The target is a DUF5678 domain-containing protein, or possibly one domain of it: MAELLTRELKTYEDNFESLVGIYEGKFVVIHGDRVLGSFDSQSDAITWGYREIGNVPFLVKQVNKIEAPLSFVSNLLGV

The starting binder is a nanobody: EVQLVESGGGVVQPGGSLRLSCVASRINEELNYMAWYRQTPGNQRDWLATIFEIGVKDYADSVKGRFTVSRDNAKNTVYLQMNSLRPEDTALYYCRDLSSDYWGQGTLVTVSS

Predicted complex (target, then binder):
């Protein structure tokens, strides 16, 4: 679990400059090395992730210029 | 490395339509998420639209309802359909690969006033 989210967290970091320029305050859905969508709320992102990606690990991350240490713990789709 | 080539720009009357294309070269075999921007002289590039790999689309308020982004992954191509064009849409239009931060050279759209 944590090892899969490590990949998705790296994907977020690698895409940070592009994402913060467009989607600050929005929630992105990341699976593997892919940024799959952007949403206005965490609940919309989670709902979309289950519907479109299914029962696989995916990261829901809010895009912030200044990261709060505890606020980036993301939802995880378990099986 | 990704090379992006925009095409489809031209001169059109107000109220007209154009479709822009952005073709990615073979250097990056996978498109991730792609965006369209435009730029007028002396100004920064303005974000217009994003299309994500599996079809999620997002638009700036200024073009929502008039512009439609789409993609053909088999051709590594992203499109921007521009309808109801206005003189203020006159600009150099760029595509951008958001995952690798590469830009195309731009294609000029002129809407005569």
């Amino acid at each position: 679990m944590a090892e899969l989210l490590t990949r998705e967290l790296k994907t977020y970091e690698d895409n940070f400059e592009s994402l913060v320029g467009i989607y600050e305050g929005k929630f992105v859905v990341i699976h593997g090395d892919r940024v799959l969508g952007s949403f206005d709320s965490q609940s919309d992102a989670i709902t979309w992730g289950y519907r479109e990606i299914g029962n696989v690990p995916f990261l829901v991350k809010q895009v912030n210029k200044i990261e709060a240490p505890l606020s980036f713990v993301s939802n995880l789709l378990g099986v | 490395e990704v090379q992006l080539v925009e095409s489809g720009g031209g001169v059109v009357q107000p109220g007209g339509s154009l479709r822009l294309s952005c073709v990615a070269s073979r250097i990056n075999e996978e498109l991730n998420y792609m965006a369209w921007y435009r730029q007028t002289p002396g100004n920064q590039r303005d974000w217009l639209a994003t299309i994500f790999e599996i079809g999620v689309k997002d638009y700036a308020d200024s073009v929502k309802g008039r512009f439609t982004v789409s993609r053909d992954n088999a051709k590594n191509t992203v499109y921007l359909q521009m309808n109801s064009l206005r003189p203020e849409d006159t600009a150099l239009y760029y595509c951008r690969d958001l995952s690798s931060d590469y830009w195309g050279q731009g294609t000029l759209v002129t809407v005569s006033s």

The site on the target comprises helical residues (Asn15, Ser18, Leu19, Ile22, Trp48), a stretch of strand from Arg34 to Ser38, and the loop residues Tyr23 and Asp33. Replacements are always in the binder, which is numbered sequentially rather than by an antibody scheme. Nothing here was measured in a laboratory: every structure is modelled, and every outcome is judged from the modelled interface.

In step 1, Phe52Val, placed in the starting design, shifts predicted binding very unfavorably. The CDR2 phenylalanine lies against the target's Tyr23 and the strand from Val35 to Ser38. Valine is probably too short to span this surface, and no reliable pose emerges.

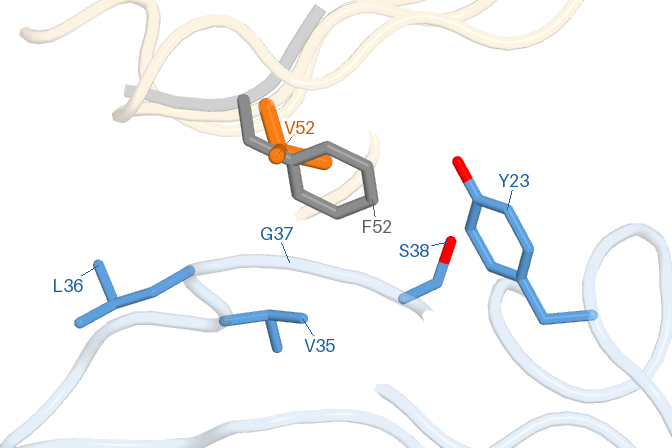
Phe52Val beside target Tyr23 and Val35 to Ser38, with the old side chain gray, the new one orange and target residues blue. The close-ups each come from a single predicted structure, whose polar contacts are dashed; some don't hold up in repeat predictions, and the text doesn't count them.

In step 2, Tyr33Phe/Ile54Leu/Asp58Trp greatly weakens predicted binding. Originally, Tyr33 in CDR1 hydrogen-bonds to the target's Asn15, while in CDR2 Ile54 rests on the target's Trp48 and Asp58 hydrogen-bonds to its Tyr23. The variant discards both the hydroxyl and the carboxylate and cannot be placed with confidence, but no single replacement can be blamed.

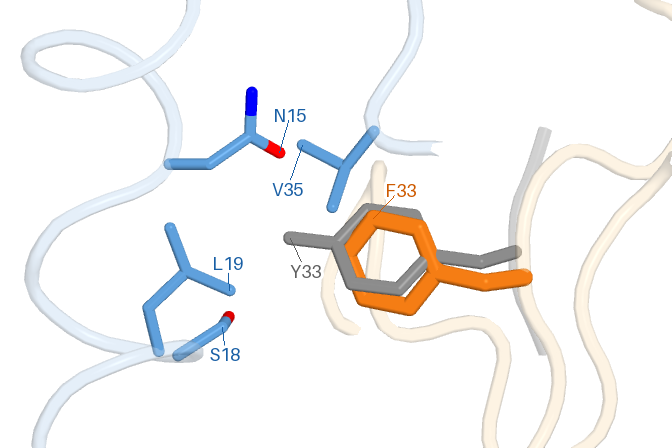
Tyr33Phe near target Asn15, Leu19 and Val35.

When it comes to step 3, Phe52Ala, predicted binding gets much worse. Again there is no dependable pose. Alanine's methyl group replaces even less of the ring than valine does, supporting the inference that the target's Tyr23 and strand need broad coverage.

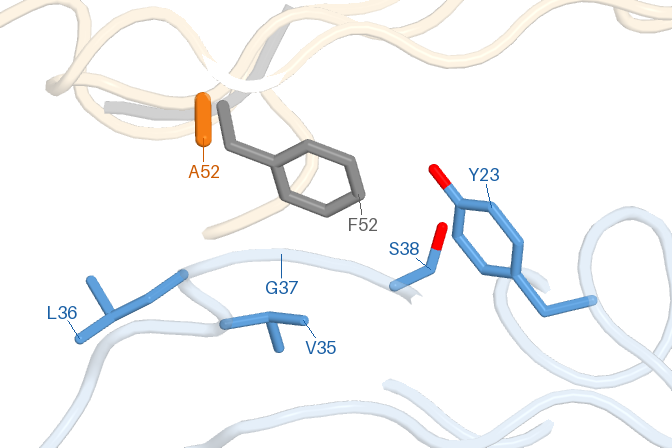
Phe52Ala beside target Tyr23 and Val35 to Ser38.

In step 4, Tyr33Leu, placed in the running best, shifts predicted binding unfavorably. Tyrosine contacts the target's Asn15, Leu19 and Val35, whereas leucine retains only Val35. It is suitably hydrophobic but shorter and unable to form the hydrogen bond, which may account for the loss.

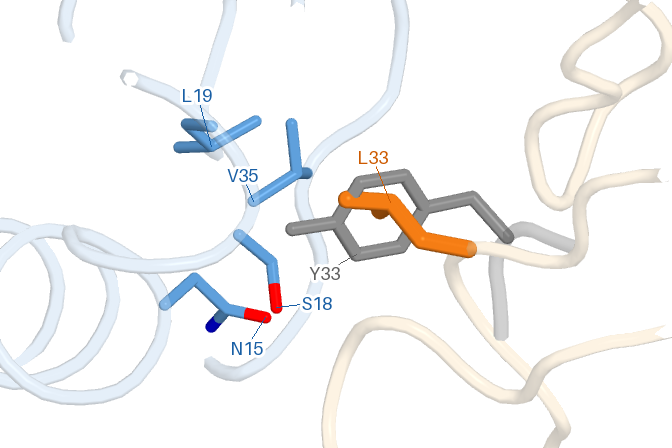
Tyr33Leu near target Asn15, Leu19 and Val35.

In step 5, Leu31Tyr/Tyr33Asp/Leu98Met sharply weakens predicted binding. Leu31 only grazes the target's Arg34, but Leu98 in CDR3 sits against the target's Ser18 and Ile22. A charge in place of Tyr33, beside nonpolar target residues, is a plausible liability. With simultaneous changes and no trustworthy pose, however, the cause stays open.

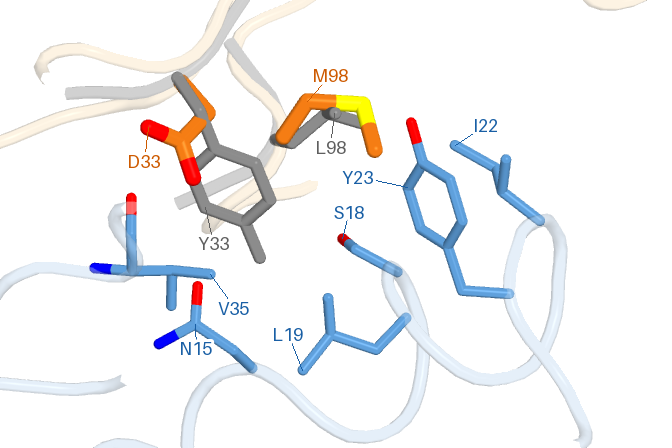
Tyr33Asp and Leu98Met, laid onto the earlier design's pose, near target Asn15, Ser18, Leu19, Ile22 and Val35.

With Leu98Pro, in step 6, predicted binding gets far worse. Besides its side-chain contacts, Leu98 makes a backbone hydrogen bond with the target's Ser18. Proline lacks an amide hydrogen, restricts the loop and has less reach. Any of these could explain why the complex is no longer modelled reliably.

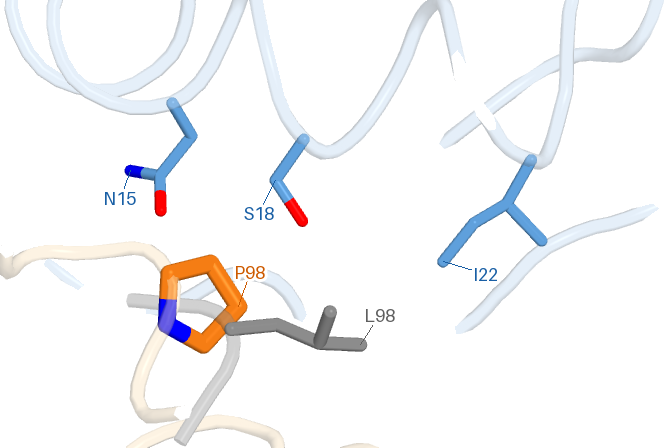
Leu98Pro near target Asn15, Ser18 and Ile22.

In step 7, Asp58Leu shifts predicted binding strongly in the unfavorable direction. Aspartate both touches the target's Tyr23 and hydrogen-bonds to it. Leucine is similar in size but cannot partner a hydroxyl, so the lack of a convincing pose suggests that polarity matters here.

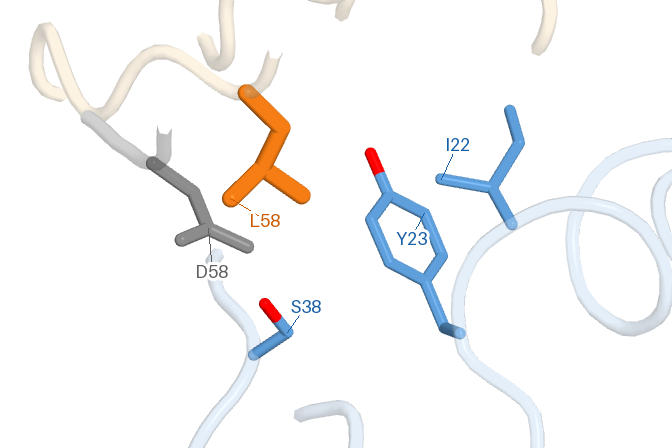
Asp58Leu near target Ile22, Tyr23 and Ser38.

In step 8, Asn32Gly improves predicted binding. The CDR1 asparagine merely brushes the target's Asp33, Arg34 and Val35, and glycine makes no lasting contact. Elsewhere, the binder's Ile54 gains the target's Leu36, while its Val56 loses Gly37. Glycine may let the loop settle more comfortably, though the contacts offer no clear explanation. This variant becomes the running best.

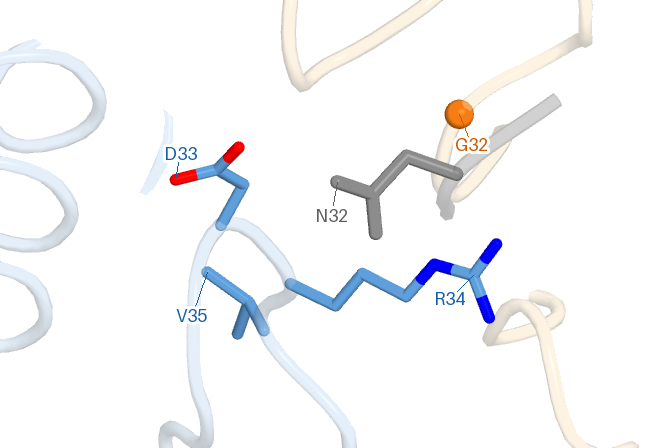
Asn32Gly near target Asp33, Arg34 and Val35.

As for step 9, Glu30Arg, predicted binding gets better. This CDR1 position trades a salt bridge with the target's Arg34 for one with the target's Asp33, and the long arginine side chain also lies along Arg34. These gains apparently outweigh the like charges now brought together: the two arginines, and the binder's Glu29 with the target's Asp33. Ile54 also loses its Leu36 contact. Arg30 is carried forward with Gly32.

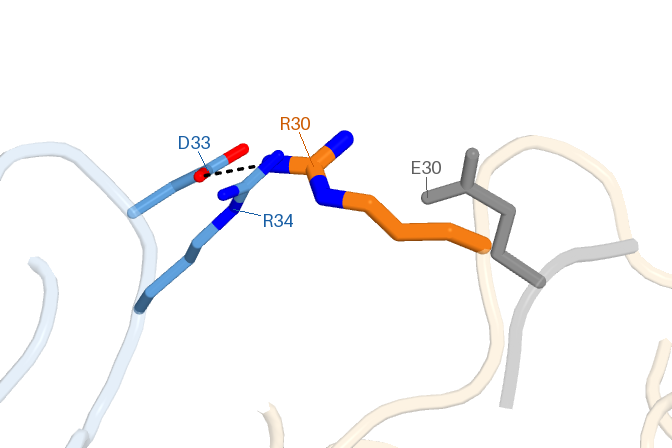
Glu30Arg beside target Asp33 and Arg34.

In step 10, Tyr33His, placed in the running best, shifts predicted binding very unfavorably. Histidine preserves the hydrogen bond to the target's Asn15 and the contact with Val35, but no longer nestles against Asn15 or Leu19. Since leucine also falls short, this position seems to need a large hydrophobic ring and a polar tip together. The contacts do not explain why the penalty is so large.

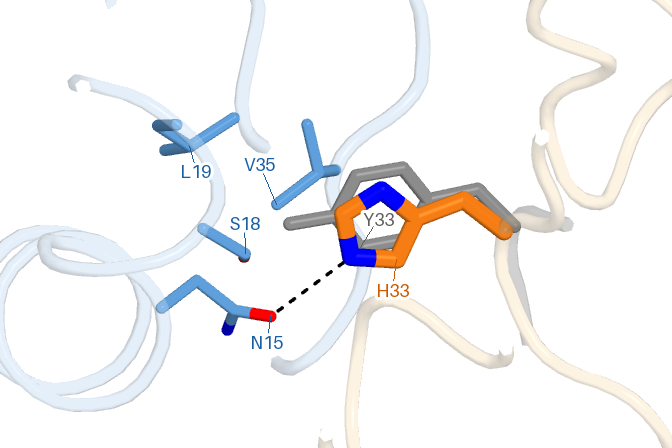
Tyr33His near target Asn15, Leu19 and Val35.

In step 11, Asp58Met greatly weakens predicted binding, and no credible pose is found. Methionine is more flexible than leucine, yet it too is a poor hydrogen-bond partner for the target's Tyr23, strengthening the case for a polar side chain.

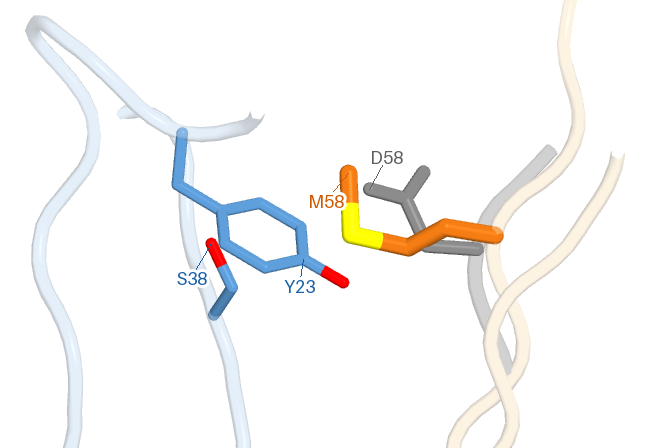
Asp58Met near target Tyr23 and Ser38.

When it comes to step 12, Thr50Asp/Phe52Tyr/Ser99Pro, predicted binding gets much worse. Thr50 in CDR2 normally hydrogen-bonds to the target's Tyr23, and Ser99 in CDR3 just skims the target's Asn15. The variant adds a charge and a hydroxyl near Tyr23 and may stiffen CDR3. Its pose is uncertain, and these effects cannot be separated.

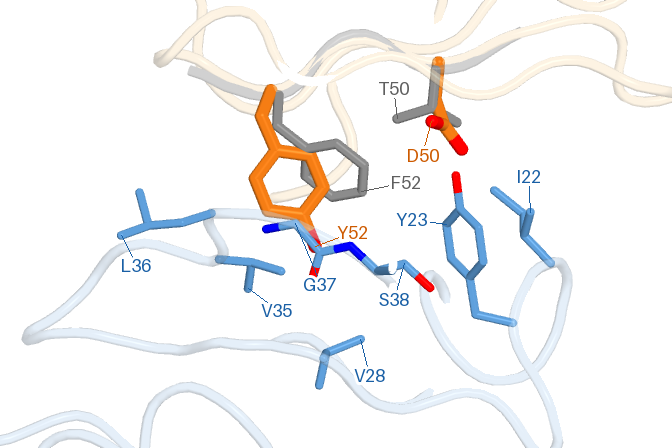
Phe52Tyr and Thr50Asp, laid onto the earlier design's pose, near target Ile22, Tyr23 and Val35 to Ser38.

In step 13, Arg96Ser shifts predicted binding heavily for the worse. The CDR3 arginine makes only glancing contact with the target's Ser18, and serine makes no consistent contact, too small a difference to explain the result. However, the binder's Leu98 also loses its hold on the target's Ile22, so Arg96 may help to position the loop.

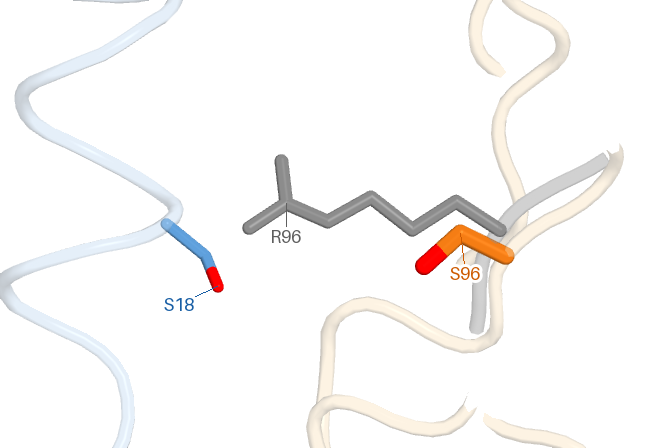
Arg96Ser near target Ser18.

In step 14, Gly32His/Ile54Leu/Ser99Lys improves predicted binding. His32, like glycine, has no persistent target contact. Leu54 rests on the target's Leu36, whereas isoleucine rested on Trp48. Lys99 exchanges serine's faint contact with Asn15 for a salt bridge to the target's Asp33 and a hydrogen bond to that residue's backbone. A long, positive side chain suits this acidic loop residue, but no variant isolates its contribution. All three replacements join Arg30 in the running best.

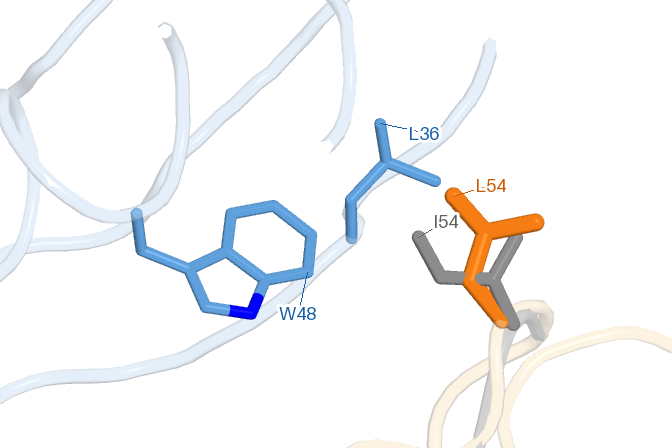
Ile54Leu beside target Leu36 and Trp48.

With Val56Ile, in step 15, predicted binding stays about where it was. This CDR2 position keeps its contact with the target's Trp48 and exchanges Gly37 for Phe39, while the binder's Tyr33 slips away from the target's Leu19. The extra carbon seems to redistribute the packing without improving it, and valine is retained.

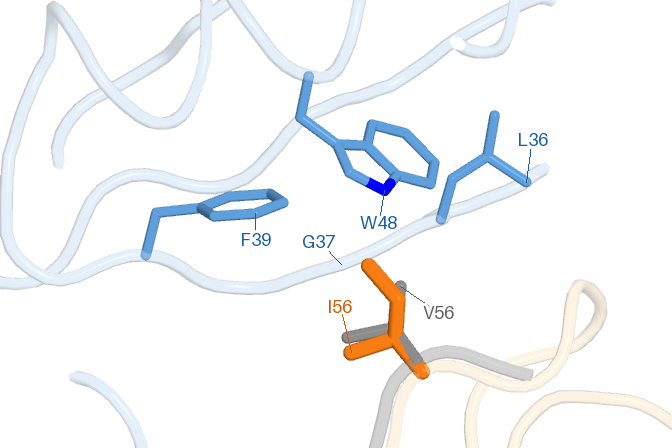
Val56Ile near target Gly37, Phe39 and Trp48.

In step 16, Thr50Ser/Leu54Trp/Asp101Asn, placed in the running best, shifts predicted binding unfavorably. Ser50 keeps the hydrogen bond to the target's Tyr23, and position 101 in CDR3 stays at the fringe of Ser18. Trp54 extends beyond the target's Leu36 to Trp48, Glu52 and Ile53, and the binder's Val56 gains Phe39. Meanwhile, the binder's Arg30 loses its salt bridge to Asp33 and its packing against Arg34. The bulky ring may nudge the binder aside, although the other replacements could contribute.

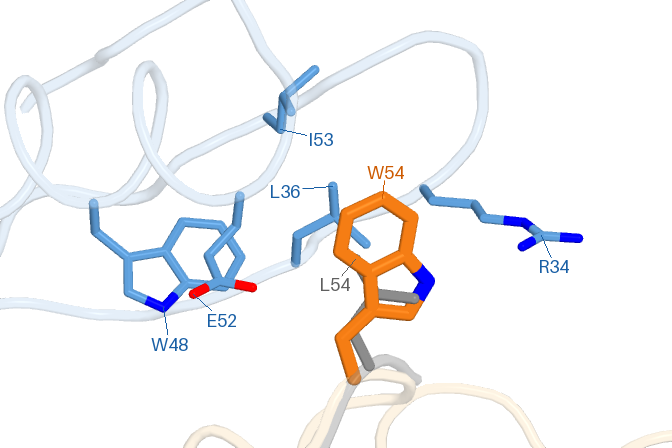
Leu54Trp near target Leu36, Trp48, Glu52 and Ile53.

The best design overall is that of step 14, which differs from the start by Glu30Arg/Asn32His/Ile54Leu/Ser99Lys. Its interface is modelled with confidence, and its predicted binding is far better than that of the starting design.

Its sequence is: EVQLVESGGGVVQPGGSLRLSCVASRINERLHYMAWYRQTPGNQRDWLATIFELGVKDYADSVKGRFTVSRDNAKNTVYLQMNSLRPEDTALYYCRDLKSDYWGQGTLVTVSS

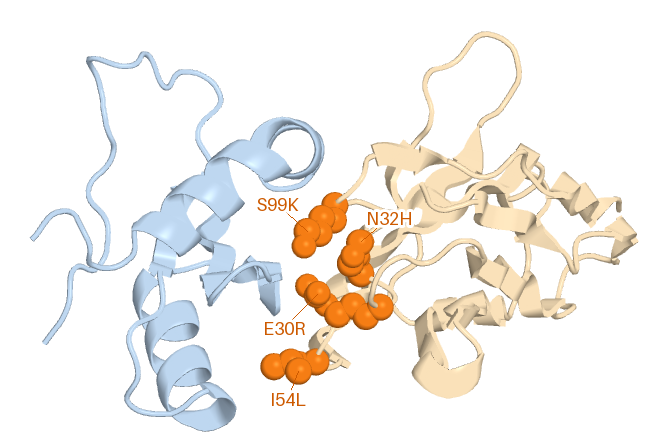
The final complex, with the target pale blue, the binder pale orange and side chains that differ from the start as orange spheres.

Against this target, the predictions favor a hydrophobic center supported by hydrogen bonds. The binder's Phe52 covers the target's Tyr23 and strand, and its Tyr33 offers a ring to Leu19 and Val35 and a hydroxyl to Asn15. Polar side chains at binder positions 50 and 58, here threonine and aspartate, partner the target's Tyr23. The binder's Leu98, perhaps steadied by Arg96, meets the target's Ser18 and Ile22, with framework Trp47 also against Ile22.

Around this center, the predictions favor positive side chains facing the target's Asp33, as Arg30 and possibly Lys99 show, while the binder's Glu53 pairs with the target's Arg34. Moderate aliphatic residues suffice at binder positions 54 and 56, and position 32 needs no direct contact. The predictions disfavor shrinking the rings at binder positions 33 and 52, making position 58 nonpolar, putting proline at 98, or shortening Arg96. They also caution against gaining packing at the expense of an existing salt bridge.